Designing a minibinder for a cyclophilin-like domain

The target is a cyclophilin TM1367-like domain-containing protein from Nitrososphaerota, possibly represented here by just one domain. Its site lies mostly on strands, with aromatic F43, W47, Y52 and W76, polar T54 and charged R80 and R116; helical P78 and G79 and loop residues E13, R92 and N113 add to it.

Target sequence: MSSVKKQVKIAVENLQEVKAELVRFYAPITVDEIIRKLPLEGFLASWENAIYITVDVERGAEKPVTKLRKGDIFYWPPGRVVGVALEEHSARTQTVKVGRCIDDVEPLKGARNGSRMRISPL

Starting binder, 89 residues: SEEEEQEAKISYNLMLQVAKLNRVLVDEKLKREILRIVGNPKLSDAEKIDEVMKLLKKNPKVLAELSPKKRKKLAKIKKEFAKILEESQ

The two are predicted to dock like this:
């Protein structure tokens, strides 16, 4: 049973969880592959207004975007990473928008590199 | 500017190689230490690469346990780090 949106939660060690949704309309094939791999887990890094983890998803740039808004969830094919934009910024080439946070992402700005981050179904 | 473009290339390659490195390595402690280094705002991108390379050299037993395929990928990543470091100096 396939719906347009998949409800998830984003958990970073010692920080308040953030509710979010993956949105098939943004990039149907990429989002479906991400959903099949849930839960995603890894050690995060922050870089230029985003936090991200590496994932076992190999996809090209489906419907790439040039800008990310605060709370957007993205996939970046060159690094095979899934991340969360913590502020609006110009997206790196090949960036694929895959979802958005429902809750405010301000708590995630406290993330320290190397913290465990998990994205899982609600 | 040309300087901004060069800095952007270094930053892009650093992010790319760190992501690849994090996929290749298995040891959680080593992975976390690498990410701590790259997240240190007091280090330039070149200094981050240098520190990561030093850390890898300090951990030969962990690296020797990688599969042959992963060791090949690691060697490629190390070559890319070295190239970036040379270009940054």

The binder's first helix lies along target W47, W76 and G79, and its second rests against target F43 and N113. All structures here are modelled, so every binding effect is a prediction rather than a measurement. Each variant mutates the binder and is compared with the best design so far, initially the starting sequence.

1. Does the variant with M to F at position 15 and A to Q at position 19 hold the target more tightly? Result: Seemingly not; its predicted grip loosens greatly. In the starting first helix, M15 nestles against target W47, Y52 and W76, and A19 meets target G79. A rigid ring or a polar amide may fit poorly here, but the variant has no reliable placement to show which.

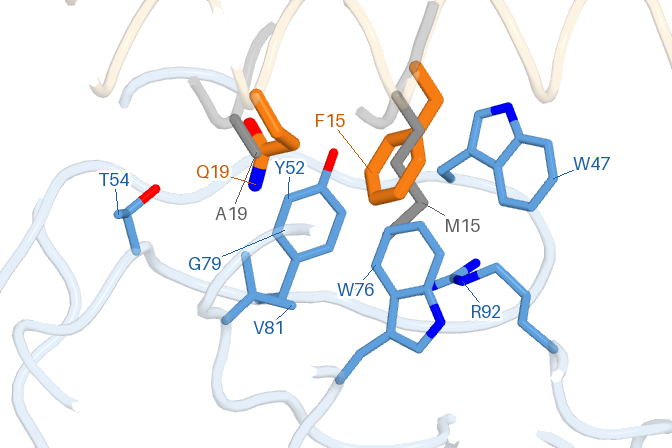
M to F at position 15 and A to Q at position 19 near target W47, Y52, W76 and G79, with old side chains gray, new ones orange and target residues blue. Only one of the repeated predictions is pictured each time, with dashes for its possible hydrogen bonds; the text counts only contacts that most of the models share.

2. Do E to K at position 28 and R to A at position 36 make a weaker binder? Result: Yes, it is predicted to be weaker. On the second helix, E28 touches target F43 and forms a salt bridge with target R116, while R36 only grazes target N113. The variant's position is uncertain, and the charge reversal cannot be judged apart from the other mutation.

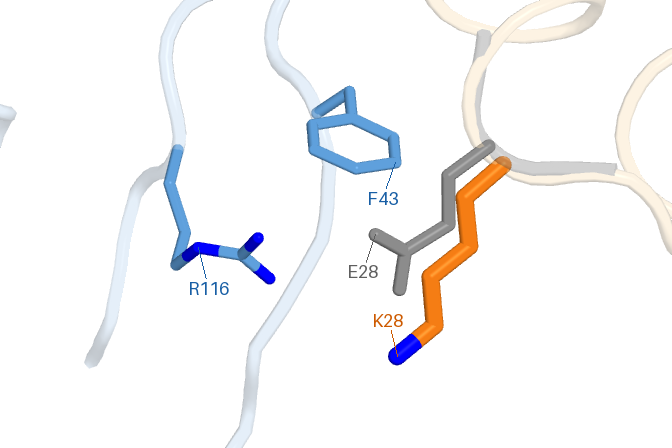
E to K at position 28, beside target F43 and R116.

3. After S to M at position 11, N to D at position 13 and E to D at position 28, how well does the binder bind? Result: Probably better than before, by prediction. M11 trades serine's hydrogen bond to target W47 for packing against W47 and target E48, and binder L14 and V38 also reach W47. Binder position 13 makes no lasting contact either way; D28 keeps target F43 but lacks the salt bridge. More nonpolar cover on the tryptophan may explain the gain. All three mutations carry forward.

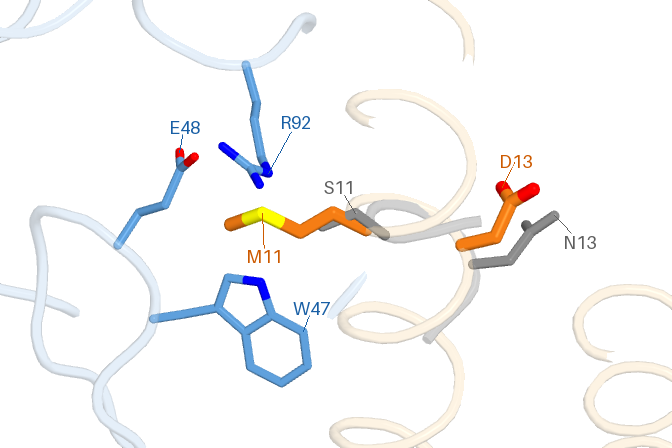
S to M at position 11 and N to D at position 13, with target W47, E48 and R92.

4. Are L to F at position 14, N to Y at position 22 and G to W at position 39 expected to increase affinity? Result: No; a large decrease is expected. Beforehand, L14 touches target W47, N22 hydrogen-bonds to target T54, and G39 skims target N113. No dependable binding arrangement emerges, perhaps because of crowding or the loss of that hydrogen bond.

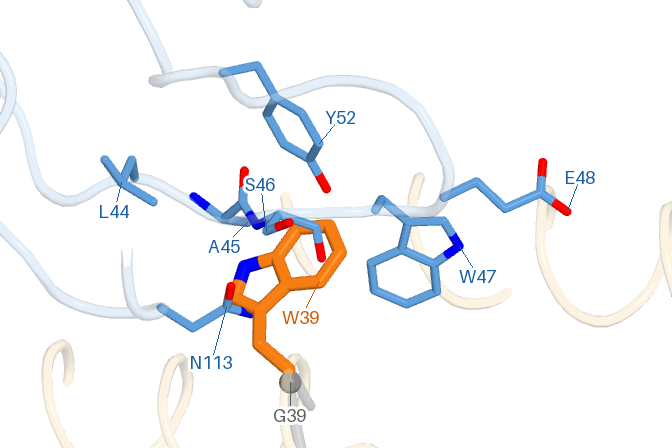
G to W at position 39, overlaid on the earlier design's pose near target A45, W47 and N113.

5. Could M to E at position 11, R to L at position 32 and L to S at position 35 give a tighter hold? Result: No, the predicted hold is far looser. M11 ordinarily covers target W47. R32 and L35 both rest on target F43 and G114, and R32 also pairs with target E13 and hydrogen-bonds to the G114 backbone. The new complex is unresolved, but polar replacements at 11 and 35 plausibly sacrifice packing, and leucine cannot make arginine's polar links.

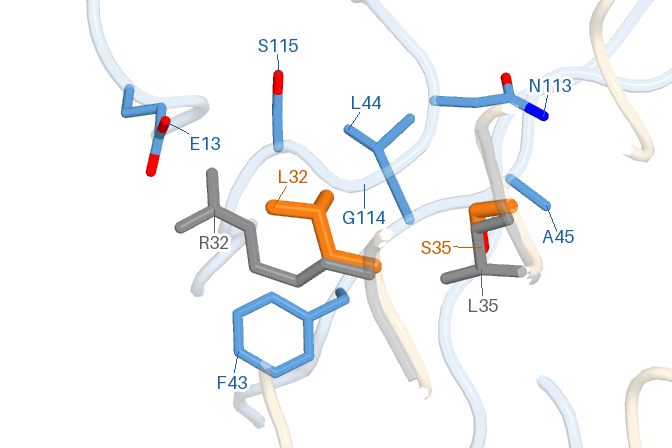
L to S at position 35 and R to L at position 32, overlaid on the earlier pose by target E13, F43 and G114.

6. How is binding affected by R to H at position 32 and L to N at position 35? Result: Very negatively, the prediction says. The variant finds no convincing seat on the target. Histidine lacks arginine's reach and asparagine is more polar than leucine, so either could spoil the second helix's fit against target F43 and G114.

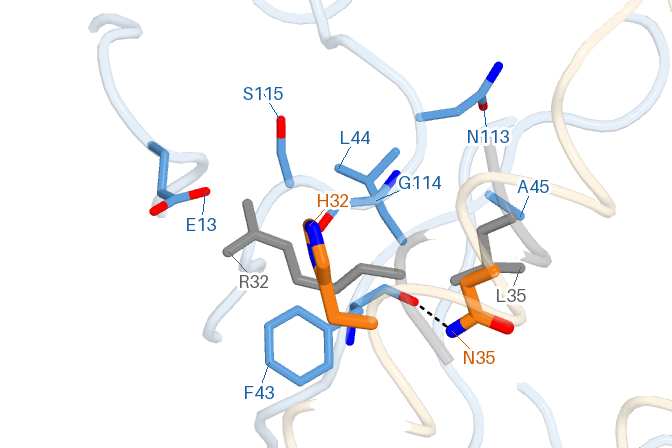
L to N at position 35 and R to H at position 32, near target F43, N113 and G114.

7. Does the variant with Y to F at position 12 hold on more tightly? Result: Seemingly not; its modelled grip stays similar. This first-helix ring still lies against target W76 and now also touches target T93, suggesting that the hydroxyl contributes little here. Y12 stays.

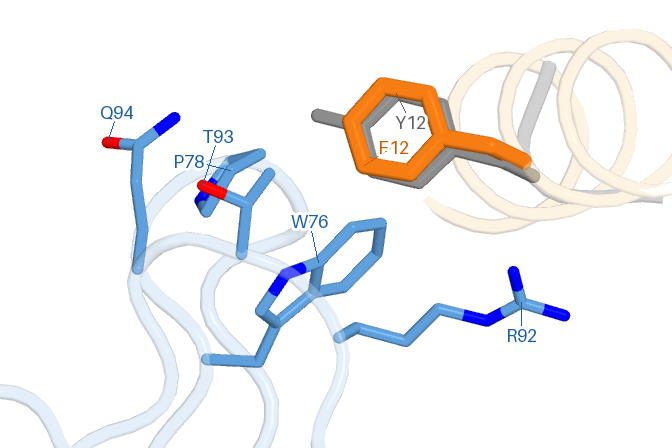
Y to F at position 12, with target W76, R92 and T93.

8. Do M to A at position 11, M to V at position 15 and R to M at position 32 weaken the binder? Result: Yes, a much weaker binder is predicted. Both original methionines lean on target W47, with M15 also reaching target Y52 and R92. Shorter side chains may leave that surface uncovered, while M32 lacks the charge to pair with target E13. With no trustworthy model of the complex, these remain guesses.

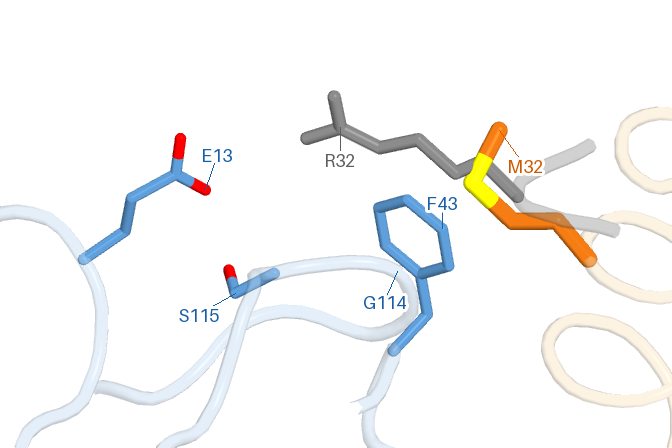
R to M at position 32, near target E13, F43 and G114.

9. After R to T at position 23, how well does the binder bind? Result: Probably less well, according to the model. R23, on the first helix, lies along target T54 and R80 and hydrogen-bonds to the backbone of target G79. T23 makes no lasting contact. Arginine's reach apparently outweighs any repulsion from target R80.

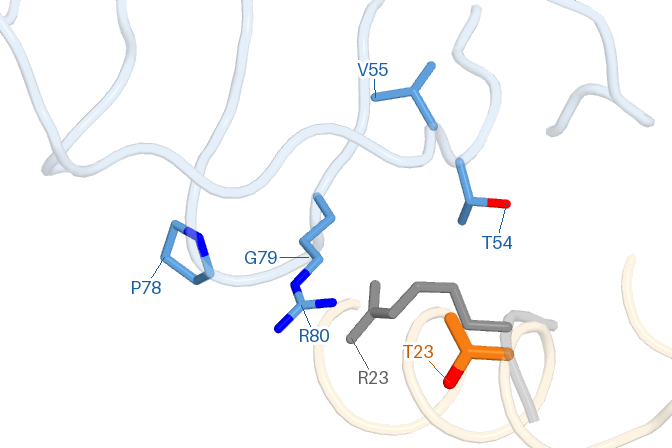
R to T at position 23, beside target T54, G79 and R80.

10. Are K to I at position 20 and L to I at position 35 expected to raise affinity? Result: No; a steep fall is expected. K20 has no regular partner on the target, whereas L35 fits against target F43 and G114, with a backbone hydrogen bond to target N113. Isoleucine branches nearer the backbone and may disturb that fit, though the variant cannot be placed reliably and position 20 could contribute.

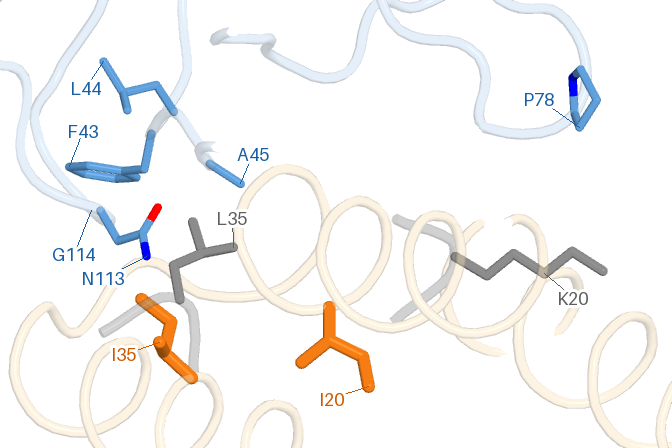
L to I at position 35 and K to I at position 20, with target F43, P78, N113 and G114.

11. Could A to L at position 19, R to D at position 32 and L to K at position 35 tighten the hold? Result: No, a much looser hold is predicted. No clear bound arrangement appears. D32 would bring a negative charge toward target E13, and K35 a positive one against the nonpolar ring of target F43. Any effect of leucine beside target G79 is masked.

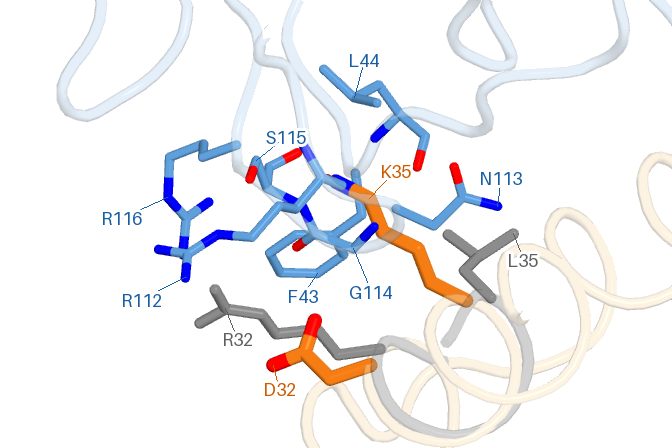
L to K at position 35 and R to D at position 32, overlaid on the earlier pose near target F43, N113 and G114.

12. How is binding affected by L to F at position 14? Result: It isn't, really, in the prediction. F14 gives up leucine's contact with target W47, and binder M11, M15 and V38 lose touch with target E48, R92 and W47, respectively. These contacts seem dispensable, which points to positions 22 or 39 in variant 4. L14 stays.

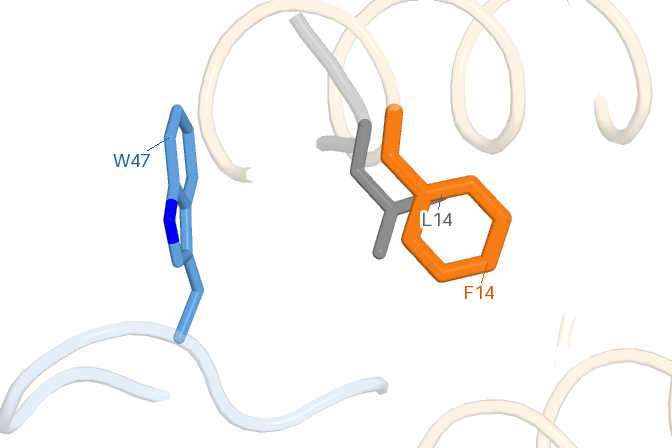
L to F at position 14, near target W47.

13. Does the variant with I to V at position 34 and R to Q at position 36 hold on more tightly? Result: Seemingly yes, its predicted grip tightens. On the second helix, position 34 has no persistent target contact and position 36 just brushes target N113, both before and after. The contacts do not explain the gain. Both mutations carry forward.

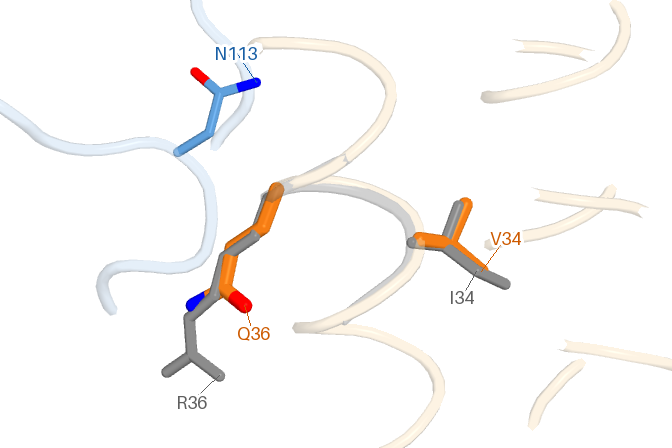
R to Q at position 36 and I to V at position 34, with target N113.

14. Does A to F at position 19 make a weaker binder? Result: Not weaker; it is predicted to be far stronger. A19 meets only target G79, but F19 also reaches target W47, Y52, T54, W76 and V81. Binder M15 relinquishes target Y52, and binder L35 gains packing on target N113. The ring appears to fill an aromatic-lined hollow that alanine leaves open, so bulk at 19 is unlikely to explain variants 1 and 11. F19 carries forward.

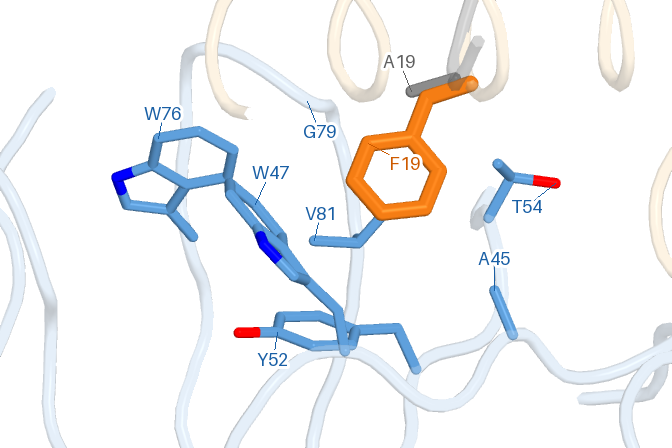
A to F at position 19, among target W47, Y52, T54, W76, G79 and V81.

15. After D to R at position 28, how well does the binder bind? Result: Probably about as well as before, by computation. In the best design so far, D28 does form a salt bridge with target R116. R28 puts a like charge there instead but still touches target F43. The bridge seems to matter little, so charge reversal alone may not explain variant 2. D28 stays.

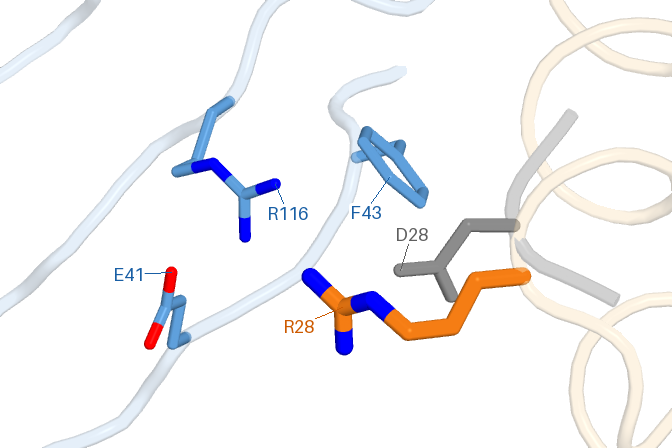
D to R at position 28, beside target F43 and R116.

16. Are Y to F at position 12, L to I at position 16 and Q to T at position 36 expected to increase affinity? Result: No; a decrease is expected. Y12 by now touches target W47 as well as W76, and F12 keeps only W76. I16 retains leucine's contacts with target W76 and P78, and T36 still grazes target N113. The lost contact may matter, but F12 was neutral in variant 7, so the cause is unclear.

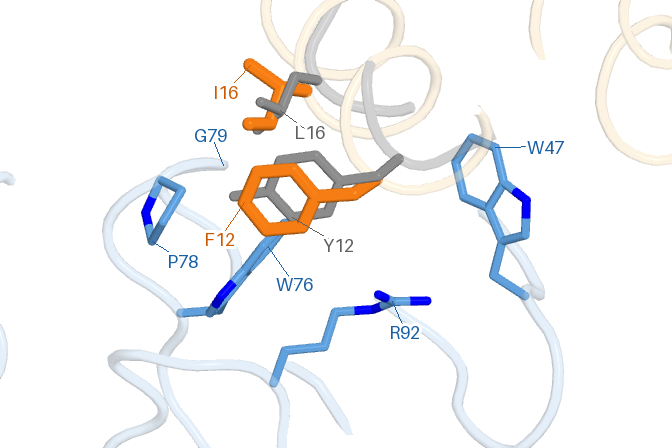
Y to F at position 12 and L to I at position 16, near target W47, W76 and P78.

17. Could R to N at position 32 give a tighter hold? Result: No, the modelled hold is far looser. Here R32 has no salt bridge to target E13 but lies across target F43 and G114. N32 offers only a hydrogen bond to the G114 backbone. Binder K31 also loses target F43, and binder L35 its packing on target N113; new contacts from binder M15 to target Y52 and R92 do not compensate. Arginine's long side chain probably helps seat the second helix.

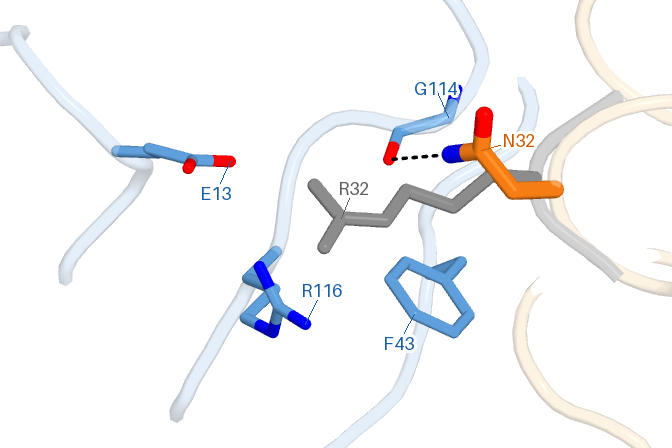
R to N at position 32, with target E13, F43, G114 and R116.

The overall best is variant 14, which also contains the mutations of variants 3 and 13. It is predicted to bind far better than the start, with a confidently modelled interface.

Final sequence: SEEEEQEAKIMYDLMLQVFKLNRVLVDDKLKREVLQIVGNPKLSDAEKIDEVMKLLKKNPKVLAELSPKKRKKLAKIKKEFAKILEESQ

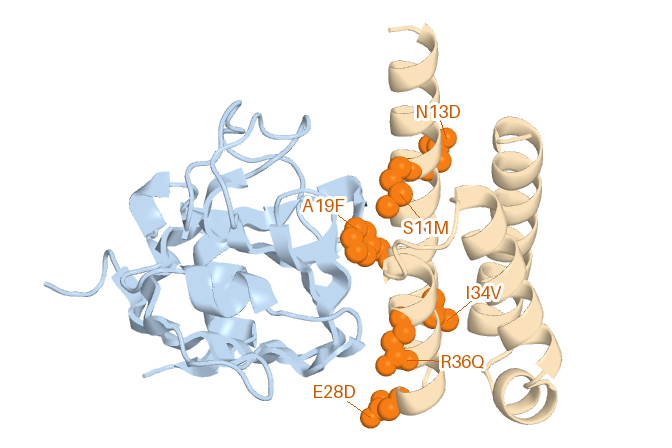
The whole final complex, with the target pale blue, the binder pale orange and side chains that differ from the start as orange spheres.

On the binder's first helix, the predictions favor phenylalanine at 19, filling the space among target W47, Y52 and W76. Around it, the best design uses methionines at 11 and 15, an aromatic ring at 12 and leucine at 16 to cover target W47, W76 and P78, though their individual contributions are less certain. Binder N22 hydrogen-bonds to target T54, and position 23 prefers arginine, which reaches the backbone of target G79, over threonine.

On the second helix, the predictions favor long arginine at 32 and nonpolar leucine at 35 against target F43 and G114. Every variant replacing either fares far worse, although position 35 is never changed alone. Position 28 tolerates either charge. The predictions argue against shortening binder R23 or R32, even to remove a nearby like charge, and suggest avoiding polar replacements for the residues that cover the target's aromatic rings.